Side-chain chemistry at the interface of a minibinder and a tail fiber assembly protein

The site on this Enterobacteriaceae tail fiber assembly protein poses a problem of mixed chemistry. Its helices set aromatic and aliphatic side chains among lysines and glutamines, while nearby strands and loops add further rings and charges. A binder must cover the nonpolar surface without leaving polar groups stripped of water and unpaired.

Target sequence: MELKNVSCYSPDNMPYGHGVQYFKSEDGQDFYESLNLFTKKYTLCIEPDTGIIRSMAEDVSSLYPAGFTVVDVDELPDGVDISGDWLFEGEKIVPRIPTQGERVAKAKFKKAALMQQASTVIAPLQDAVDLDMATDAEKALLLSWKKYLRAA

Starting minibinder: EEIILPRAMQQSGKWEIYAYTVNDDNRAYISLYNVDTEKYYIMEAVVFKDSDKKLRVIAYSLEEL

Computed backbone of the complex, before any changes:
Amino acid sequence: MELKNVSCYSPDNMPYGHGVQYFKSEDGQDFYESLNLFTKKYTLCIEPDTGIIRSMAEDVSSLYPAGFTVVDVDELPDGVDISGDWLFEGEKIVPRIPTQGERVAKAKFKKAALMQQASTVIAPLQDAVDLDMATDAEKALLLSWKKYLRAA
Amino acid sequence: EEIILPRAMQQSGKWEIYAYTVNDDNRAYISLYNVDTEKYYIMEAVVFKDSDKKLRVIAYSLEEL
Repeated sequence: MELKNVSCYSPDNMPYGHGVQYFKSEDGQDFYESLNLFTKKYTLCIEPDTGIIRSMAEDVSSLYPAGFTVVDVDELPDGVDISGDWLFEGEKIVPRIPTQGERVAKAKFKKAALMQQASTVIAPLQDAVDLDMATDAEKALLLSWKKYLRAA
Repeated sequence: EEIILPRAMQQSGKWEIYAYTVNDDNRAYISLYNVDTEKYYIMEAVVFKDSDKKLRVIAYSLEEL
């Protein structure tokens, strides 16, 4: 079973109520009306363009399908996860090996993001410690960030 | 904006988000504190905007700080 390129929509009649978010496939299949068509043990949200697995559930109704293609499978390979290292391709789940460029870009983003967060978190924590006003939790957080950044 | 953690994490304990960074590709690093264990974490995730201006999170990894 496959629901391709699922997006949010507002149905003409809201059979499950106005407080419920509704989804449809690109060919107009409603997600909730399609739940019984997913008969295989596991359901996946995959990126439409690449097939990268982004979420998995045994209960398809627990998925957030907007922005994805939804498929089902009977079996999962050992060690499969949602890290971006696994593809749904040709109705099979296969390992994905990131390119060197992807690995470098990921490492660069991680470093920049954590340095930005550290710059906004450490300064006020350090000030509180310097003024002898820090809680035990604030002291622990400051130390953990300093250790983490040194190891990175 | 409100960040909605994965259901499994919400059921595993009480979490506080105290920092995050999102790029143009909706990739994110989210810094969390678990109130129950008193431990700090860094989560690598993808974020999705829903109709209520809420961000839903799909976690790749969760690394203790």

The 65-residue binder meets the site with four strands. Each step edits the incumbent, the best design so far, and is judged against it. All structures and outcomes here come from computation, and none from an assay.

The first step is A59S, and predicted affinity turns out higher. On the binder's fourth strand, Ala59 only grazes the target's Ile82, whereas serine rests against it. The binder's Arg27 and Val46 also gain contacts, although Phe48 loses one. A slightly larger, polar side chain seems to fit better here, and the edit is kept.

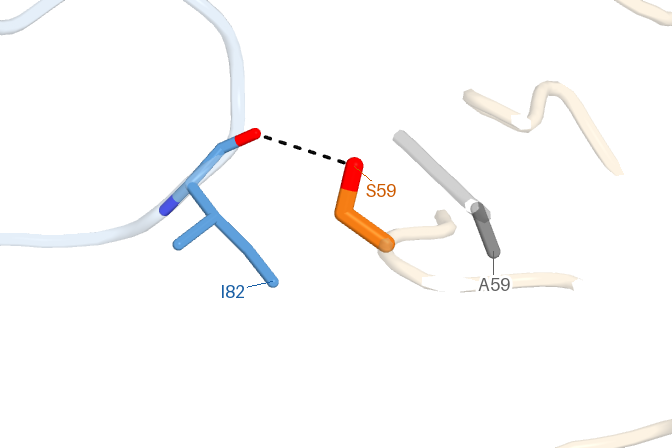
A59S beside the target's Ile82, with the old side chain gray, the new one orange and target residues blue. Dashes in these pictures mark polar contacts in a single prediction; only those that persist from model to model count as bonds in the text.

Y18E/S31T/E63V is predicted to be unfavorable for binding. Tyr18, on the first strand, lies against the target's Val121 and Trp145 and hydrogen-bonds to the latter; glutamate keeps neither interaction. Val63 gives up a hydrogen bond to the target's Tyr148, while Thr31 preserves the one to Gln117. The lost contacts plausibly explain the decline, though the edits are not separated.

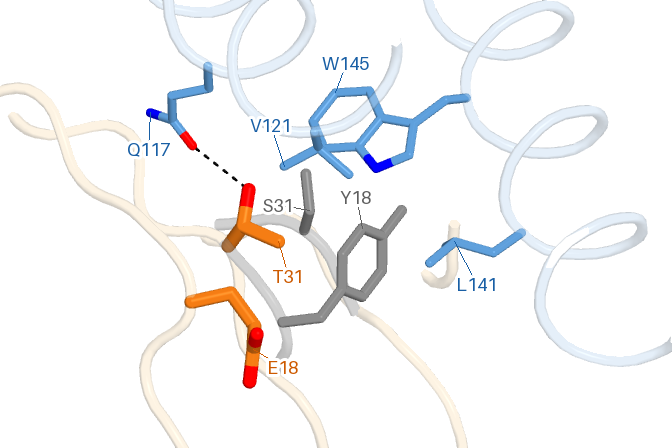
S31T and Y18E with the target's Gln117, Val121, Leu141 and Trp145.

The model suggests that F48R/S51A enhances recognition of the target. On the third strand, Phe48 leans on the target's Tyr64; arginine instead lies along Phe68 and forms a salt bridge with Glu47, a pairing suited to its long, charge-tipped chain. In the adjoining binder loop, Ala51 meets the target's Cys8, where serine merely brushed Gln21. Either edit may contribute, and both are carried forward.

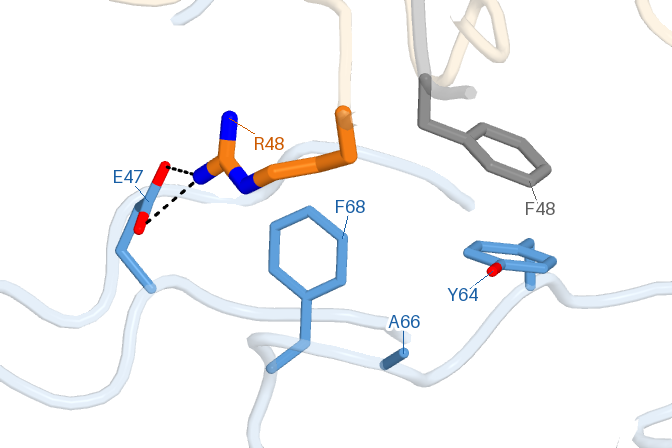
F48R with the target's Glu47, Tyr64, Ala66 and Phe68.

Against the incumbent, the I42Q variant loses on predicted affinity. Ile42, on the third strand, nestles among the target's Leu114, Trp145 and Tyr148. Glutamine keeps the aromatic contacts but leaves Leu114 and hydrogen-bonds to Gln117, which loses its bond to the binder's Thr21. The amide apparently trades one hydrogen bond for another while sacrificing hydrophobic packing.

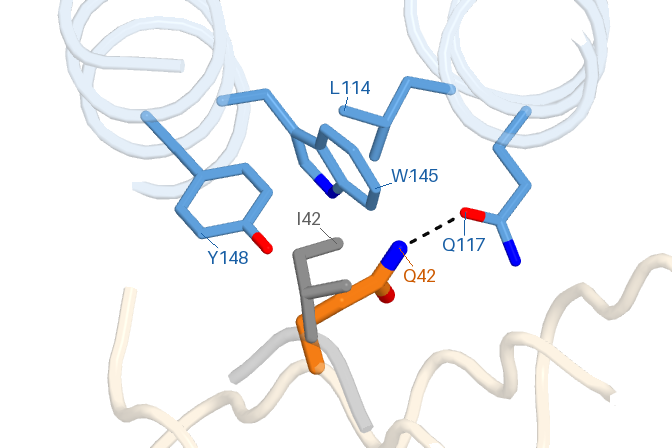
I42Q with the target's Leu114, Gln117, Trp145 and Tyr148.

Variant Y20H/R56K/S59V is predicted to be strongly affinity-lowering. His20 remains as marginal to the target's Gln117 as tyrosine was, and Lys56 retains arginine's contact with Tyr64. Val59 draws back from the target's Ile82, perhaps because a branched side chain fits poorly. These modest changes do not explain so large a drop.

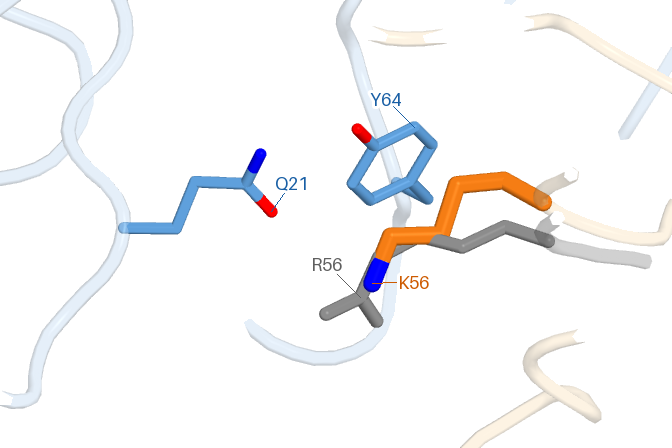
R56K with the target's Gln21 and Tyr64.

The V46I variant's modelled hold on the target is neither firmer nor looser than the incumbent's. Both residues lie against the target's Arg54 from the third strand, so the extra carbon appears tolerated but unproductive. Valine stays.

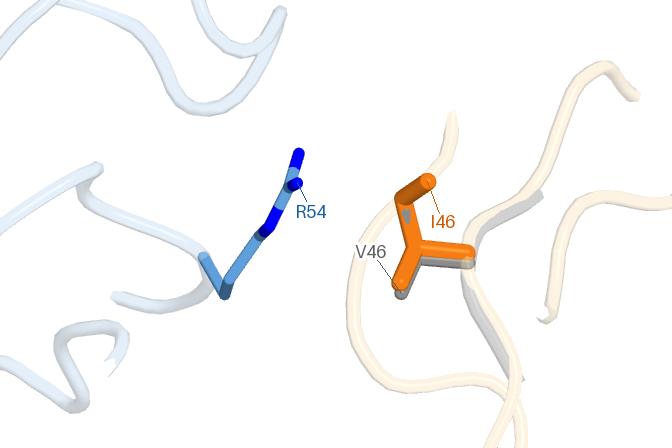
V46I beside the target's Arg54.

Predicted affinity following E1Q/V22A turns out higher. Position 1, at the binder's terminus, has no lasting contact with the target before or after, and position 22, on the first strand, only skims the target's Phe109 either way. The contacts do not account for the gain. Both edits join the incumbent.

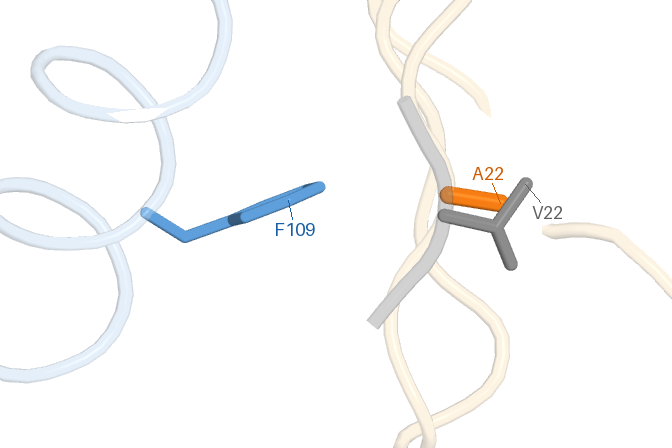
V22A near the target's Phe109.

R27L/D50G/E63W is favorable for binding in the model. On the second strand, Leu27 keeps arginine's contact with the target's Phe109 without placing a positive charge near Arg54, which probably relieves repulsion. Trp63 exchanges glutamate's hydrogen bond to the target's Tyr148 for packing against Lys110. Gly50 largely relinquishes the target's Gln21 and Tyr64. The set is adopted, with no single edit demonstrably responsible.

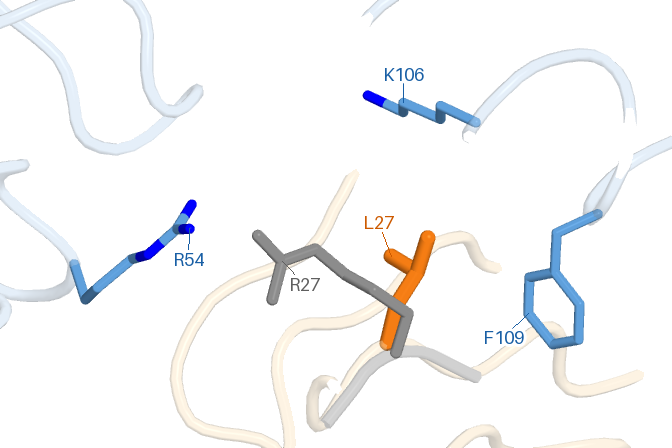
R27L with the target's Arg54, Lys106 and Phe109.

The model suggests that Y20N/Y29Q severely hinders recognition, and it cannot place this binder reliably. In the incumbent, Tyr29 spreads from the second strand across the target's Phe109, Lys110, Ala113 and Leu114, a surface that glutamine would cover poorly. Losing that ring is a likely cause, although Tyr20, with little target contact, could matter to the binder's fold.

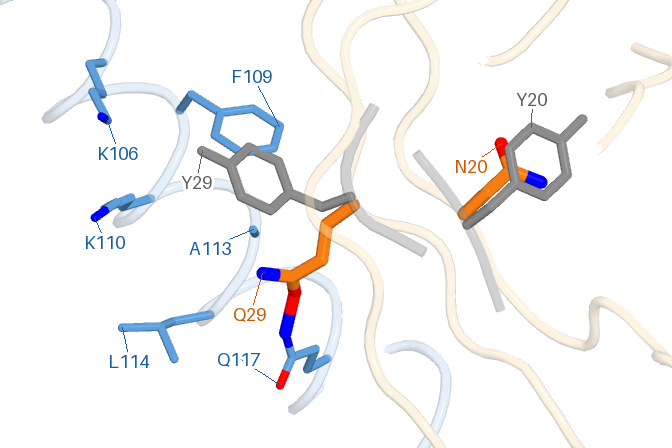
Y29Q and Y20N with the target's Lys106, Phe109, Lys110, Ala113, Leu114 and Gln117.

The R48P/A51D variant loses heavily to the incumbent on computed affinity. Proline forfeits both the salt bridge to the target's Glu47 and the contact with Phe68, and its missing backbone NH may disturb the strand. Asp51 leaves the target's Cys8 and only grazes Gln21 and Tyr64. Both positions thus lose their partners, and their shares of the cost are unknown.

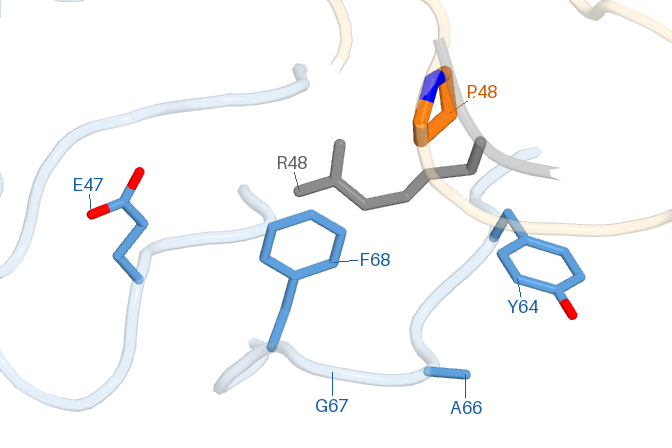
R48P with the target's Glu47, Tyr64, Ala66, Gly67 and Phe68.

Variant Y33V is classed by prediction as affinity-preserving. Tyr33, on the second strand, scarcely reaches the target's Ala137, and valine makes no persistent contact. This peripheral ring seems to contribute little, but with nothing gained the incumbent stands.

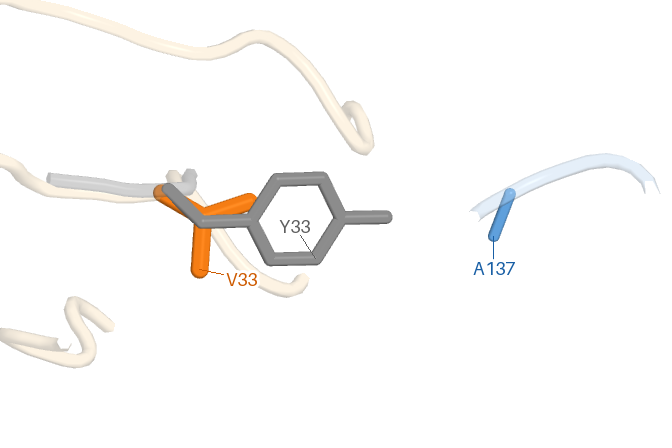
Y33V near the target's Ala137.

With Y33A/L65I, the expected hold on the target is about as firm as the incumbent's. Alanine again removes the peripheral ring. At the binder's C-terminus, Ile65 keeps leucine's contacts with the target's Ser144 and Trp145 and adds Tyr148, which the binder's Ile42 and Trp63 also engage. The added contacts bring no net benefit, and neither edit is retained.

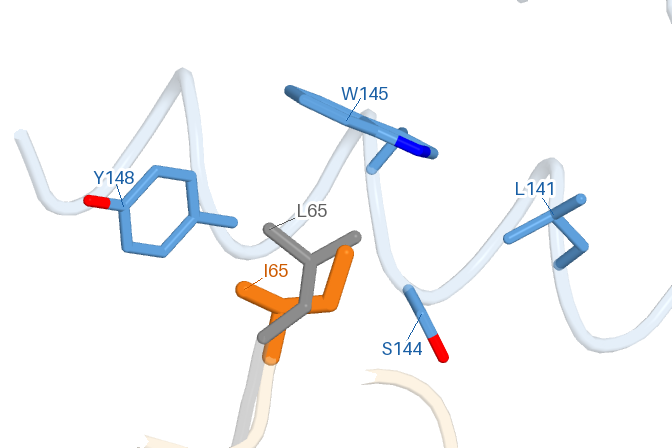
L65I with the target's Leu141, Ser144, Trp145 and Tyr148.

Computed affinity following I58Q/L65I turns out far lower. Ile58, on the fourth strand, sits against the target's Arg54, Tyr64 and Phe68; glutamine abandons them and only brushes Ile82. The binder's Glu44 also loses its salt bridge to the target's Lys106. Ile65 still meets the target's Trp145 and was tolerated in the previous step, so the loss probably comes from making position 58 polar.

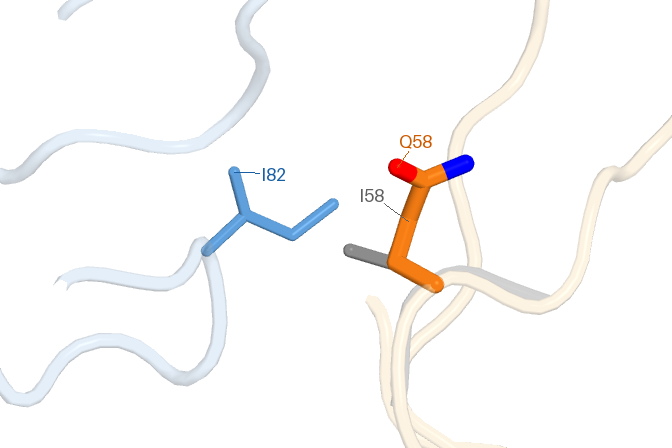
I58Q near the target's Ile82, with the old binder laid onto the new pose.

N23K/Y29F is predicted to be highly unfavorable for binding. Phe29 keeps most of tyrosine's contacts, including the bond from its backbone to the target's Gln117, but no longer reaches Leu114. Lys23 touches the target's Phe109 as asparagine did, yet brings positive charge toward a lysine-bearing helix, and the binder's Arg48 now lies near the target's Arg54. Repulsion or the missing hydroxyl could be responsible; the contacts do not decide between them.

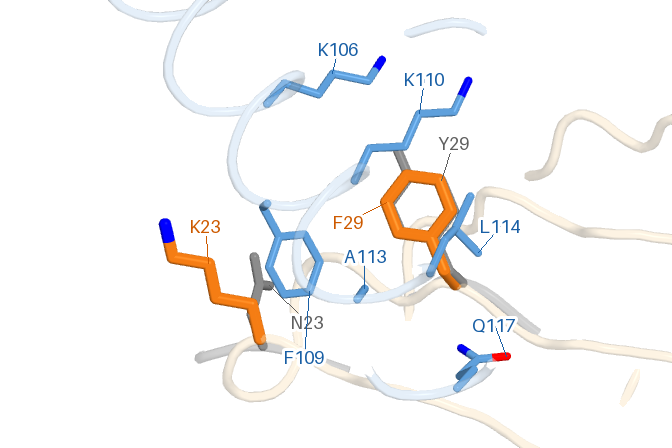
Y29F and N23K with the target's Lys106, Phe109, Lys110, Ala113, Leu114 and Gln117.

The model suggests that A22V/E44K/R56Q greatly hinders recognition. Glu44, on the third strand, pairs with the target's Lys106, whereas lysine cannot and only skims Ser83. The salt bridge from the binder's Arg48 disappears too. Val22 undoes part of an earlier gain without changing its faint contact, and Gln56 still meets the target's Tyr64. Charge reversal is the most evident explanation, though it is not isolated.

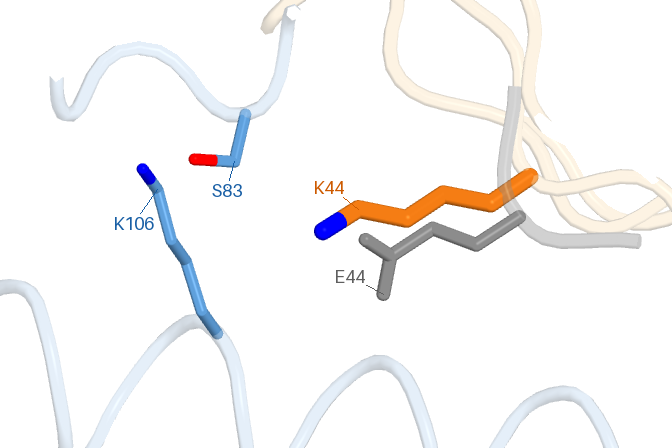
E44K with the target's Ser83 and Lys106.

Against the incumbent, the Y18L variant loses on predicted affinity. Tyr18 covers the target's Val121 and Leu141 and hydrogen-bonds to Trp145, while leucine holds none of them. Since glutamate also lost contact here, the position appears to need tyrosine's reach and hydrogen bonding, which hydrophobicity alone does not supply.

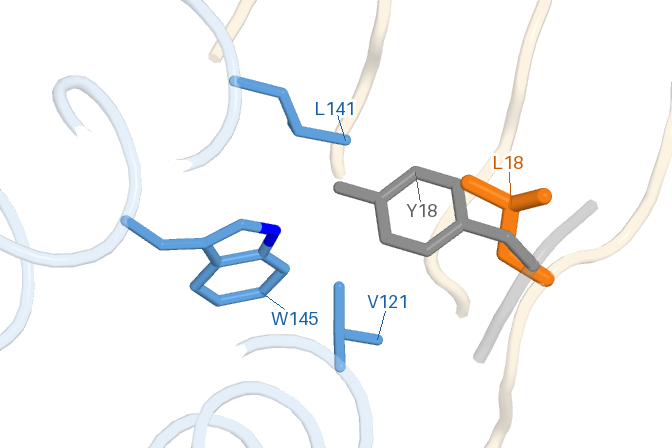
Y18L with the target's Val121, Leu141 and Trp145.

The best design overall therefore combines A59S, F48R/S51A, E1Q/V22A and R27L/D50G/E63W. It is predicted to bind far better than the starting design, with a confidently modelled interface.

Final minibinder: QEIILPRAMQQSGKWEIYAYTANDDNLAYISLYNVDTEKYYIMEAVVRKGADKKLRVISYSLWEL

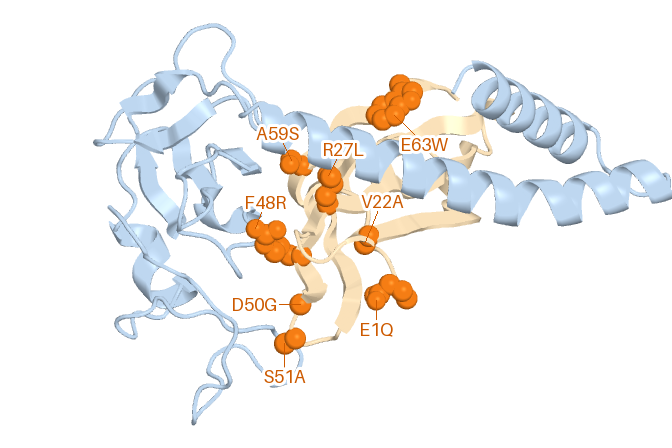
The final complex, with the target pale blue, the binder pale orange and side chains that differ from the start as orange spheres.

The predictions favor a binder that covers the target's helices with tyrosines at positions 18 and 29 and an aliphatic residue at 42, while Thr21, Ser31 and the backbone of Tyr29 hydrogen-bond to the target's Gln117. Beside the target's Tyr64 and Phe68, they favor isoleucine at 58, and near its Ile82 a small serine at 59, whose final pose includes a hydrogen bond to the backbone of the target's Arg54. The evidence is most direct at binder positions 18, 42 and 59, each of which was edited alone.

Grouped edits suggest that charges should complement their neighbors: the binder's Glu44 opposite Lys106, its Arg48 opposite Glu47, and an uncharged Leu27 near the target's Arg54. Binder positions 33, 46 and 65 tolerate the substitutions tried. The predictions argue against polar replacements at 42 and 58, against giving up either interface tyrosine at 18 or 29, and, more tentatively, against proline at 48 or added positive charge facing the target's lysines.